Substitutions in a nanobody against a phage tail assembly protein

The nanobody covered a patch of helix, strand and loop on a phage tail assembly protein from Desulfocurvibacter africanus, a surface that mixed hydrophobic side chains, exposed backbone and charged groups. The target sequence may represent only one domain. All structures and binding outcomes here came from computation, and none was measured.

Target: MSDIRSITLDTPVDVDGQKTSQLSLRVSRKVRDRLAAARLARESYGREHGNEETEICLFAVLAGVPVQSIEELEIADYAKLQEAYAGDGFLSRSPSSGGPSSPSAATQAGD

Starting nanobody: EVQLQASGGGFVQPGGSLRLSCAASGSTSKLYNVGWFRQAPGKEREFVSAINNYYEDESYYADSVKGRFTISRDNSKNTVYLQMNSLRAEDTATYYCAPLAGLNFGGEYDYWGQGTQVTVSS

Backbone model:
């Protein structure tokens, strides 16, 4: 299994003055990558950053690019990175302990 | 625009060692991601090794050089090195270094700078 995945962008993005239509992402779910992302998020966005900022920083870490390069992605291209990572817990994923206890079909009917 | 210069090539016998250097030229001294590439006569340029300077130290190697080559960086000199050990005739090539857009090892860079010749002959 390759530990790098290439993502083709619909809209080229700048990386240190070099435009690219491709980002290559280390597909890694190791704790060290989350720690590096948290450190980068504090440096880039401050102590009161949210989960979205942390995810942006994780993609910057995994792709080896500046945070600005991830920030400048179009939403559709950003979604490709999310899909490549397959729902890993960049966002502070809640345990599903309470998730299905709420009947989501009932909320569609009862909201 | 970052321009990188490769140096340190030469003639060496099989089994020998060389260390290549890659340094920025011009007014900028930032070396974030640097890749080594080589091109042998009659072949396409191919990826050799890369180092990531942004976050954690991460090194990448083509399978053909893994275990024999070591990429490293000296931050005080803003220089990337490629230590090549156990050299083989198939390592004969012109070696180039280039800035990378992240971890894109495909080598789509418009300015390659000067290469350095490595010749391994028995």
């Amino acid at each position: 299994m390759s530990d790098i995945r290439s993502i083709t962008l619909d809209t080229p993005v700048d990386v240190d003055g070099q435009k690219t239509s491709q980002l290559s992402l280390r597909v890694s779910r190791k704790v060290r990558d989350r720690l590096a992302a948290a450190r980068l998020a504090r440096e880039s966005y401050g102590r009161e950053h949210g989960n979205e900022e942390t995810e942006i920083c994780l993609f910057a870490v995994l792709a080896g690019v500046p945070v600005q390069s991830i920030e400048e992605l179009e939403i559709a291209d950003y979604a490709k990175l999310q899909e490549a990572y397959a729902g890993d817990g960049f966002l502070s994923r809640s345990p599903s302990s309470g998730g299905p206890s709420s009947p989501s079909a009932a909320t569609q009917a009862g909201d | 625009e970052v321009q990188l210069q490769a140096s340190g090539g030469g003639f060496v016998q099989p089994g020998g060692s060389l260390r290549l250097s890659c340094a920025a030229s011009g007014s900028t001294s930032k070396l974030y991601n640097v890749g080594w590439f080589r091109q042998a006569p009659g072949k396409e340029r191919e990826f050799v090794s890369a180092i990531n300077n942004y976050y954690e130290d991460e090194s990448y190697y083509a399978d053909s050089v893994k275990g024999r080559f070591t990429i490293s960086r000296d931050n005080s000199k803003n220089t990337v090195y490629l230590q090549m050990n156990s050299l083989r005739a198939e390592d004969t090539a012109t070696y180039y270094c280039a800035p990378l857009a992240g971890l894109n090892f495909g080598g789509e860079y418009d300015y390659w700078g000067q290469g350095t010749q490595v010749t391994v002959s028995s």

Numbering runs sequentially along each chain, not by an antibody scheme. At the start, binder CDR1 touched target D16 and G64, CDR2 lay across target A60 to P66 and reached R26 and R39, and CDR3 met the target's N-terminal strands and A63. Each mutant was built on, and compared with, the best design so far, called the incumbent. All substitutions were in the binder.

The first mutant was S29L+N104D+F105Y. S29 had no stable contact, N104 hydrogen-bonded to target T20, S24 and the Q22 backbone, and F105 rested on target I4. The combination was predicted to bind far worse. No reliable complex emerged, and the loss could not be assigned to any one substitution.

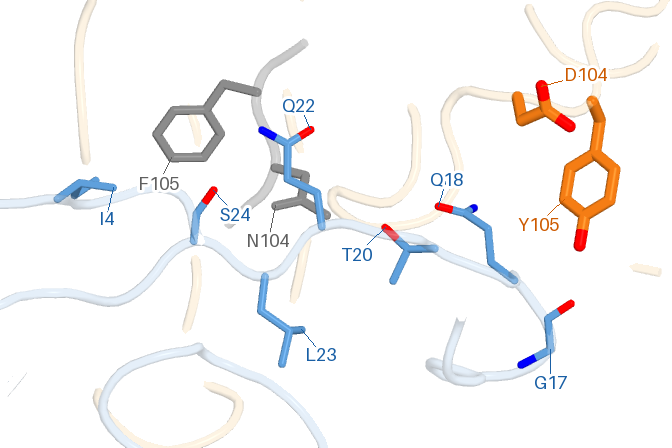
N104D and F105Y overlaid on the earlier pose near target I4, T20, Q22 and S24, with old side chains gray, new ones orange and target residues blue. The close-ups each come from a single predicted structure, whose polar contacts are dashed; only those that persist from model to model count as bonds in the text.

Y54W replaced a CDR2 tyrosine that hydrogen-bonded to target D16 and lay against G64, V65 and P66. It was predicted to strengthen binding and became the incumbent. The tryptophan gave up the hydrogen bond but lay against the same residues, D16 included, while the binder's L100 backbone gained a bond to target Q18. The broader ring may have covered this loop surface better.

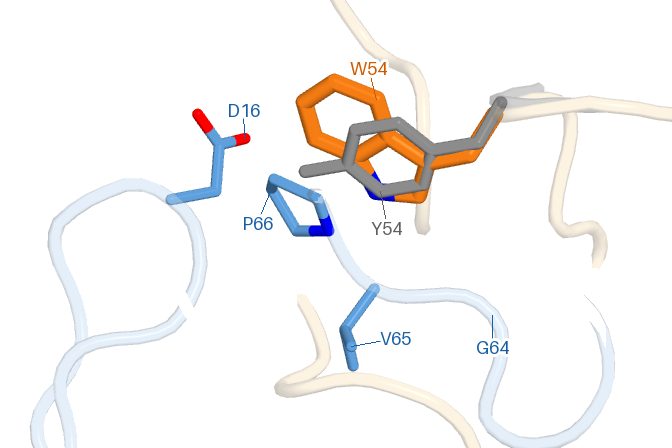
Y54W beside target D16, G64, V65 and P66.

N104E altered the CDR3 asparagine bonded to target T20, Q22 and S24. Binding was predicted to weaken sharply, and the binder could not be placed with confidence. Glutamate is longer, charged and unable to donate hydrogen bonds, so it probably could not reproduce the amide's network.

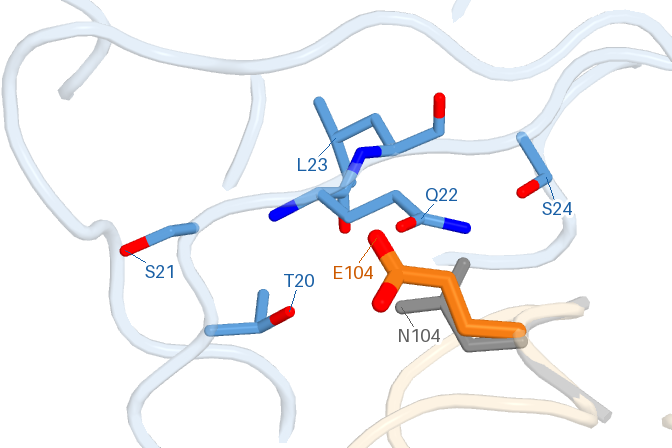
N104E overlaid on the earlier pose near target T20, Q22 and S24.

Next came W54L+P99I+L103Y. W54 covered target D16 and G64 to P66, P99 touched target Q18 and bonded to it through the backbone, and L103 sat against target I4, R26 and A63. This mutant was predicted to bind much worse. Without a dependable structure, the responsible change remained unknown.

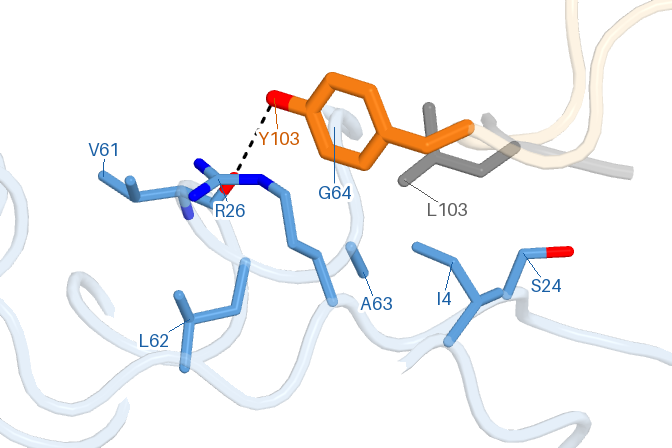
L103Y among target I4, R26, L62 and A63.

L100N changed a CDR3 residue whose backbone bonded to target Q18. It was predicted to weaken binding greatly and gave no trustworthy complex. A backbone contact did not explain this, though the leucine may have supported the loop's shape.

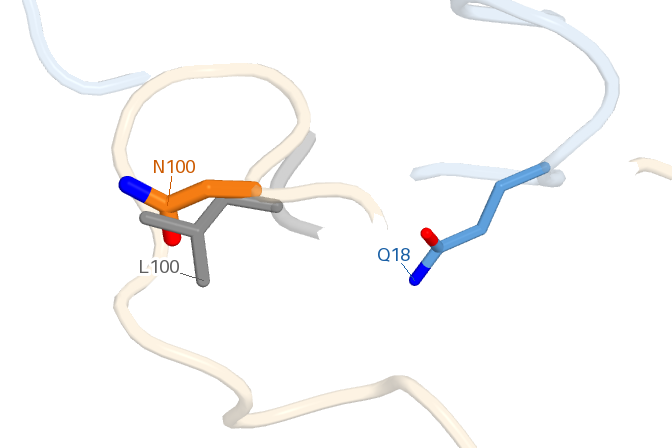
L100N near target Q18.

In N52V+W54Y+L103I, the CDR2 asparagine bonded to the target G64 backbone was replaced, along with the tryptophan over target D16 and G64 to P66 and the leucine against target I4, R26 and A63. The trio was predicted to bind far worse. V52 only grazed G64, Y54 missed D16, and the binder's bonds from L100 to target Q18 and from N104 to the target S24 side chain disappeared. I103 added contacts with target S24 and L25, but these apparently did not compensate.

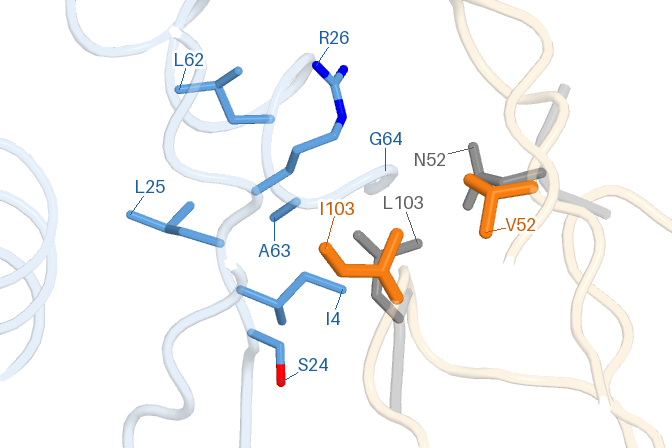
L103I and N52V near target I4, S24, R26, A63 and G64.

N52G removed the side chain that bonded to the target G64 backbone. Predicted binding weakened drastically, and no credible docked arrangement was found. Losing the amide, and perhaps loosening CDR2 with glycine, were plausible causes.

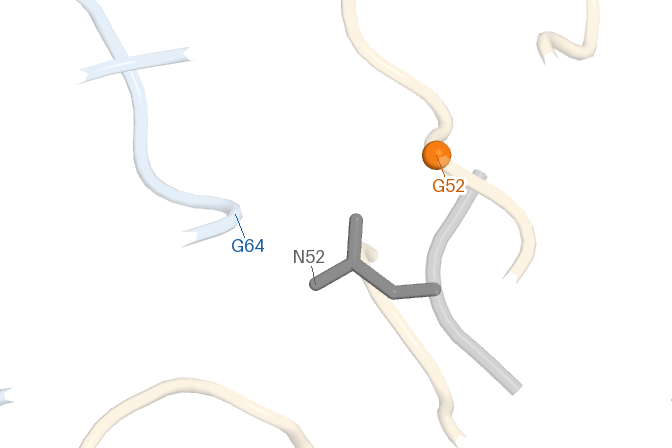
N52G near target G64.

L103A shortened the leucine that touched target I4, R26 and A63. It was predicted to bind much worse, with the binder's position left uncertain. A methyl group was probably too small to fill the space between those residues.

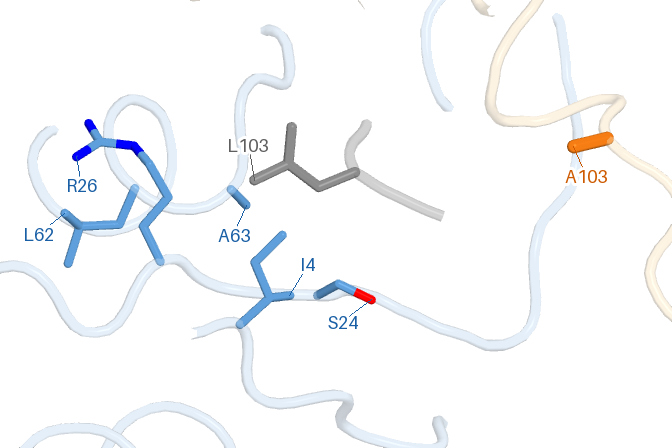
L103A overlaid on the earlier pose near target I4, R26 and A63.

E58D shortened a CDR2 glutamate that, in the incumbent, formed a salt bridge with target R32. The substitution was predicted to weaken binding. The aspartate paired with target R26 instead, and binder P99 lost its close fit against target Q18. Retaining a salt bridge was evidently not enough to preserve the fit.

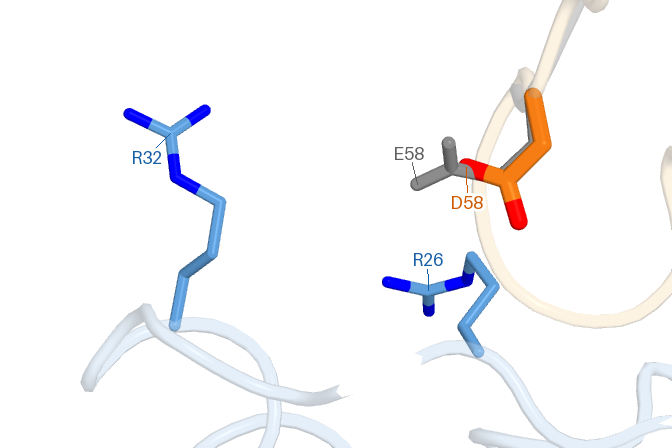
E58D with target R26 and R32.

W54Y+E108D paired a change to the ring over target D16 and G64 to P66 with one at a CDR3 residue lacking stable contacts. The pair was predicted to bind worse. Y54 kept only G64, D108 stayed clear of the target, and the binder's framework Y60 came away from target I4 and R26. The direction agreed with the earlier preference for tryptophan over tyrosine, although E108D could have contributed.

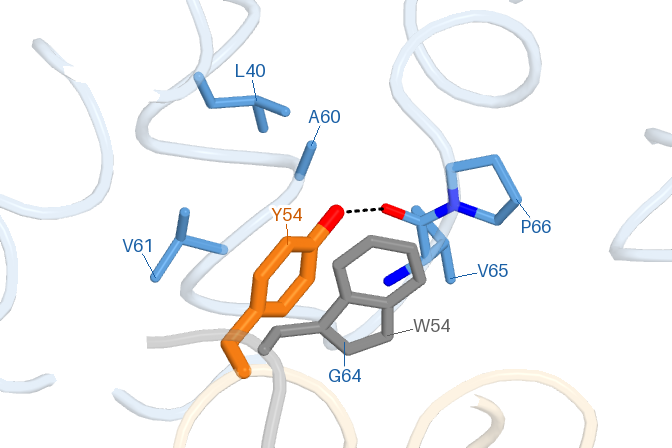
W54Y near target G64, V65 and P66, with the old binder overlaid on the new pose.

N52S put a small polar residue in place of the asparagine bonded to the target G64 backbone. It was predicted to weaken binding. Serine scarcely reached G64, and although binder N33 picked up a bond to that backbone, binder L100 and L103 lost target Q18 and I4, respectively. Considered with valine and glycine, this suggested that the amide's reach and hydrogen bonding mattered.

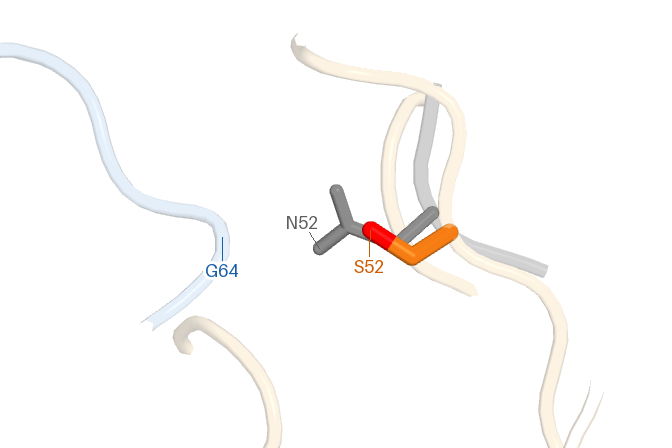
N52S near target G64.

L103P placed proline where leucine met target I4, R26 and A63. The mutant was predicted to bind far worse and had no well-defined placement. Like alanine, proline offers little reach, and it may also have distorted the CDR3 backbone.

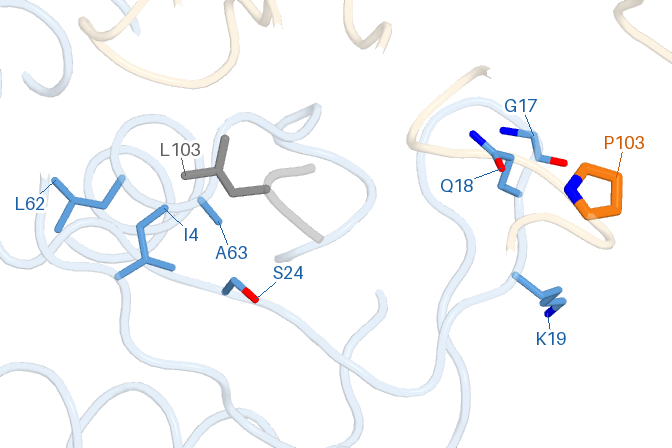
L103P overlaid on the earlier pose near target I4, S24, L62 and A63.

Y55V+G102K changed both CDR2 and CDR3. Y55 nestled against target L40, A60, V61 and V65 and bonded to the V65 and V67 backbone, while G102 just brushed target V15 and A63 to V65. Together they were predicted to weaken binding severely, and no reliable complex formed. Valine lacks the ring and hydroxyl, and lysine may have crowded a tight spot, but the effects were not separated.

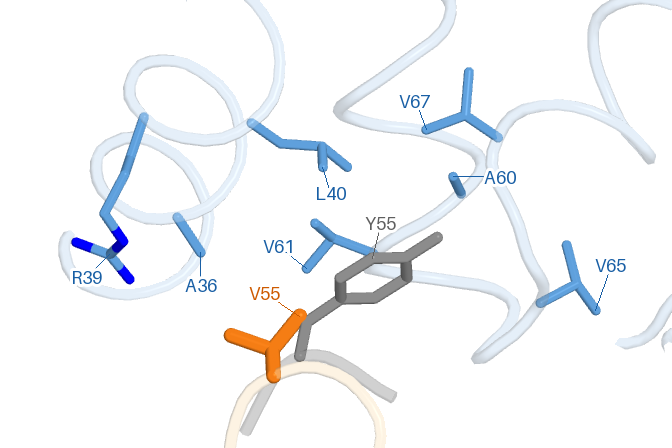
Y55V overlaid on the earlier pose near target L40, A60, V61, V65 and V67.

F105L exchanged the ring resting on target I4 for an aliphatic side chain. It was predicted to bind much worse, leaving the complex unresolved. So small a contact hardly explained the loss, and the ring may also have braced CDR3.

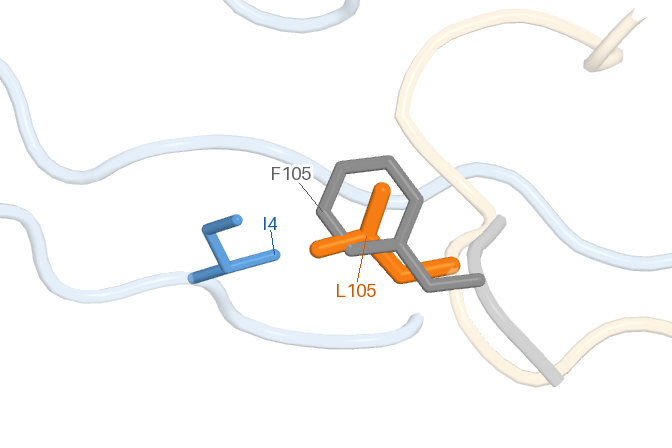
F105L near target I4.

W54L+E58I+P99I replaced the tryptophan over target D16 and G64 to P66, the glutamate paired with target R32, and the proline against target Q18. This combination was predicted to strengthen binding and became the incumbent. L54 touched V65 and P66, I58 leaned on target R26, and I99 kept the backbone bond to Q18. Binder Y32 gained a hydrogen bond to D16, and the binder's D110 backbone gained one to Q18. Isoleucine may have suited the aliphatic stem of R26, but no substitution could be credited alone.

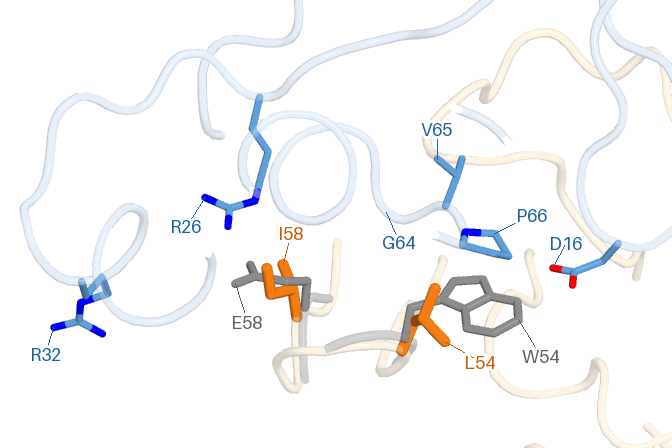
W54L and E58I near target D16, R26, R32, V65 and P66.

L103Y+E108D changed the leucine, now against target R26 and A63, and the glutamate that still had no stable contact. The pair was predicted to bind better and took over as incumbent. Y103 hydrogen-bonded to R26 and lay against it and target L62, A63 and G64, while D108 remained out of contact. Binder Y60 regained R26 and binder N104 added a bond to the target S24 backbone, though binder D110 lost target Q18. The contacts pointed to the tyrosine without isolating it. This design contained all of the unfavorable W54L+P99I+L103Y set, differing from that mutant only by E58I and E108D, so context mattered.

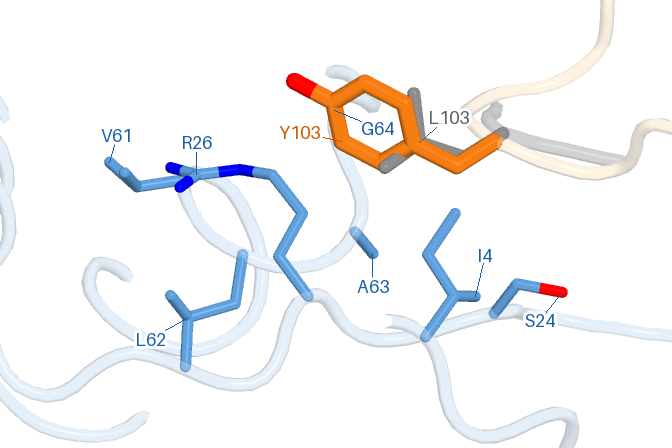
L103Y among target R26, L62, A63 and G64.

N104D was then made alone, at the asparagine bonded to target T20, Q22 and S24. It was predicted to weaken binding. The aspartate made only glancing contact with those residues, and binder K30 lost a bond to the target D16 backbone. Since aspartate nearly matches asparagine in size, the likely problem, as with glutamate, was exchanging a hydrogen-bond donor for a negative charge.

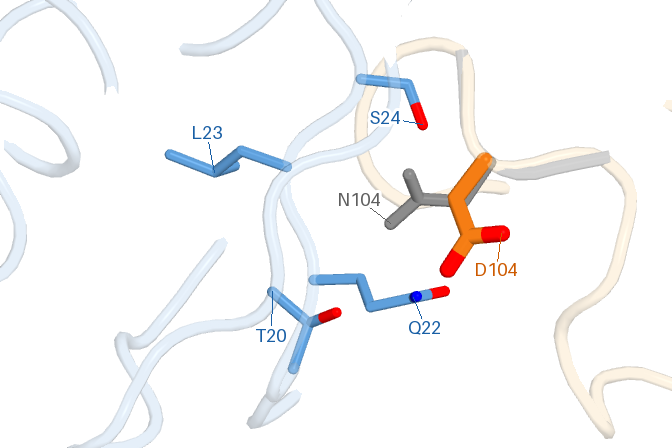
N104D beside target T20, Q22 and S24.

A101T enlarged a CDR3 alanine that touched target V15 and T20. It was predicted to strengthen binding and was kept. Threonine held those contacts and also reached target Q18, although binder N104 lost its bond to T20. The branched side chain probably filled spare room against the strands.

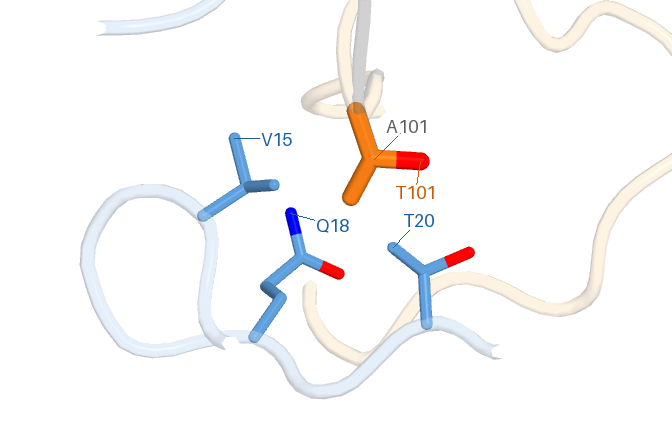
A101T against target V15, Q18 and T20.

That mutant was the best overall, carrying Y54L+E58I+P99I+A101T+L103Y+E108D relative to the start. It was predicted to bind far better than the starting nanobody, with a confidently modelled interface.

Final nanobody: EVQLQASGGGFVQPGGSLRLSCAASGSTSKLYNVGWFRQAPGKEREFVSAINNLYEDISYYADSVKGRFTISRDNSKNTVYLQMNSLRAEDTATYYCAILTGYNFGGDYDYWGQGTQVTVSS

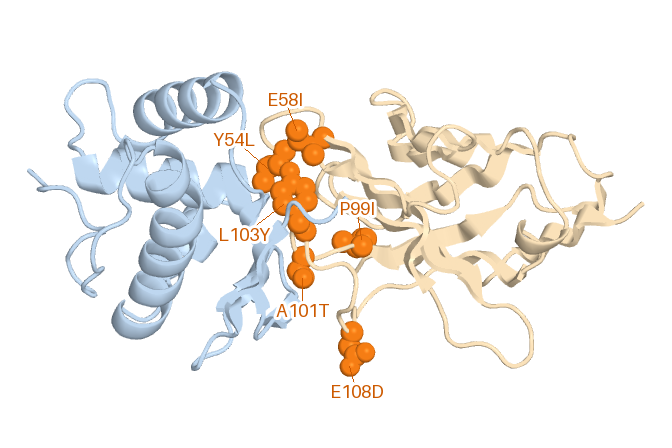
The final complex, with the target pale blue, the binder pale orange and side chains that differ from the start as orange spheres.

Along the target's A60 to V67 stretch, the predictions favored hydrophobic cover combined with hydrogen bonds to exposed backbone. Binder N52 supplied an amide for target G64, and Y55, never varied alone, supplied a ring and hydroxyl near target L40, V61 and V65. Binder position 54 suited a hydrophobic side chain over target V65 and P66, either tryptophan or, with accompanying changes, leucine. Around target R26, the best design used a bulky tyrosine at 103, isoleucine at 58 and framework Y60, while binder E56 paired with both R26 and R32.

Along the target's strands, the predictions favored threonine at binder position 101 against V15, Q18 and T20, a neutral amide at 104 for Q22 and S24, and phenylalanine at 105 on I4, with leucine retained at 100. They disfavored acids at 104, alanine or proline at 103, glycine or serine at 52, asparagine at 100, leucine at 105 and aspartate at 58. They also cautioned against dismissing a substitution that had been seen only in an unfavorable combination.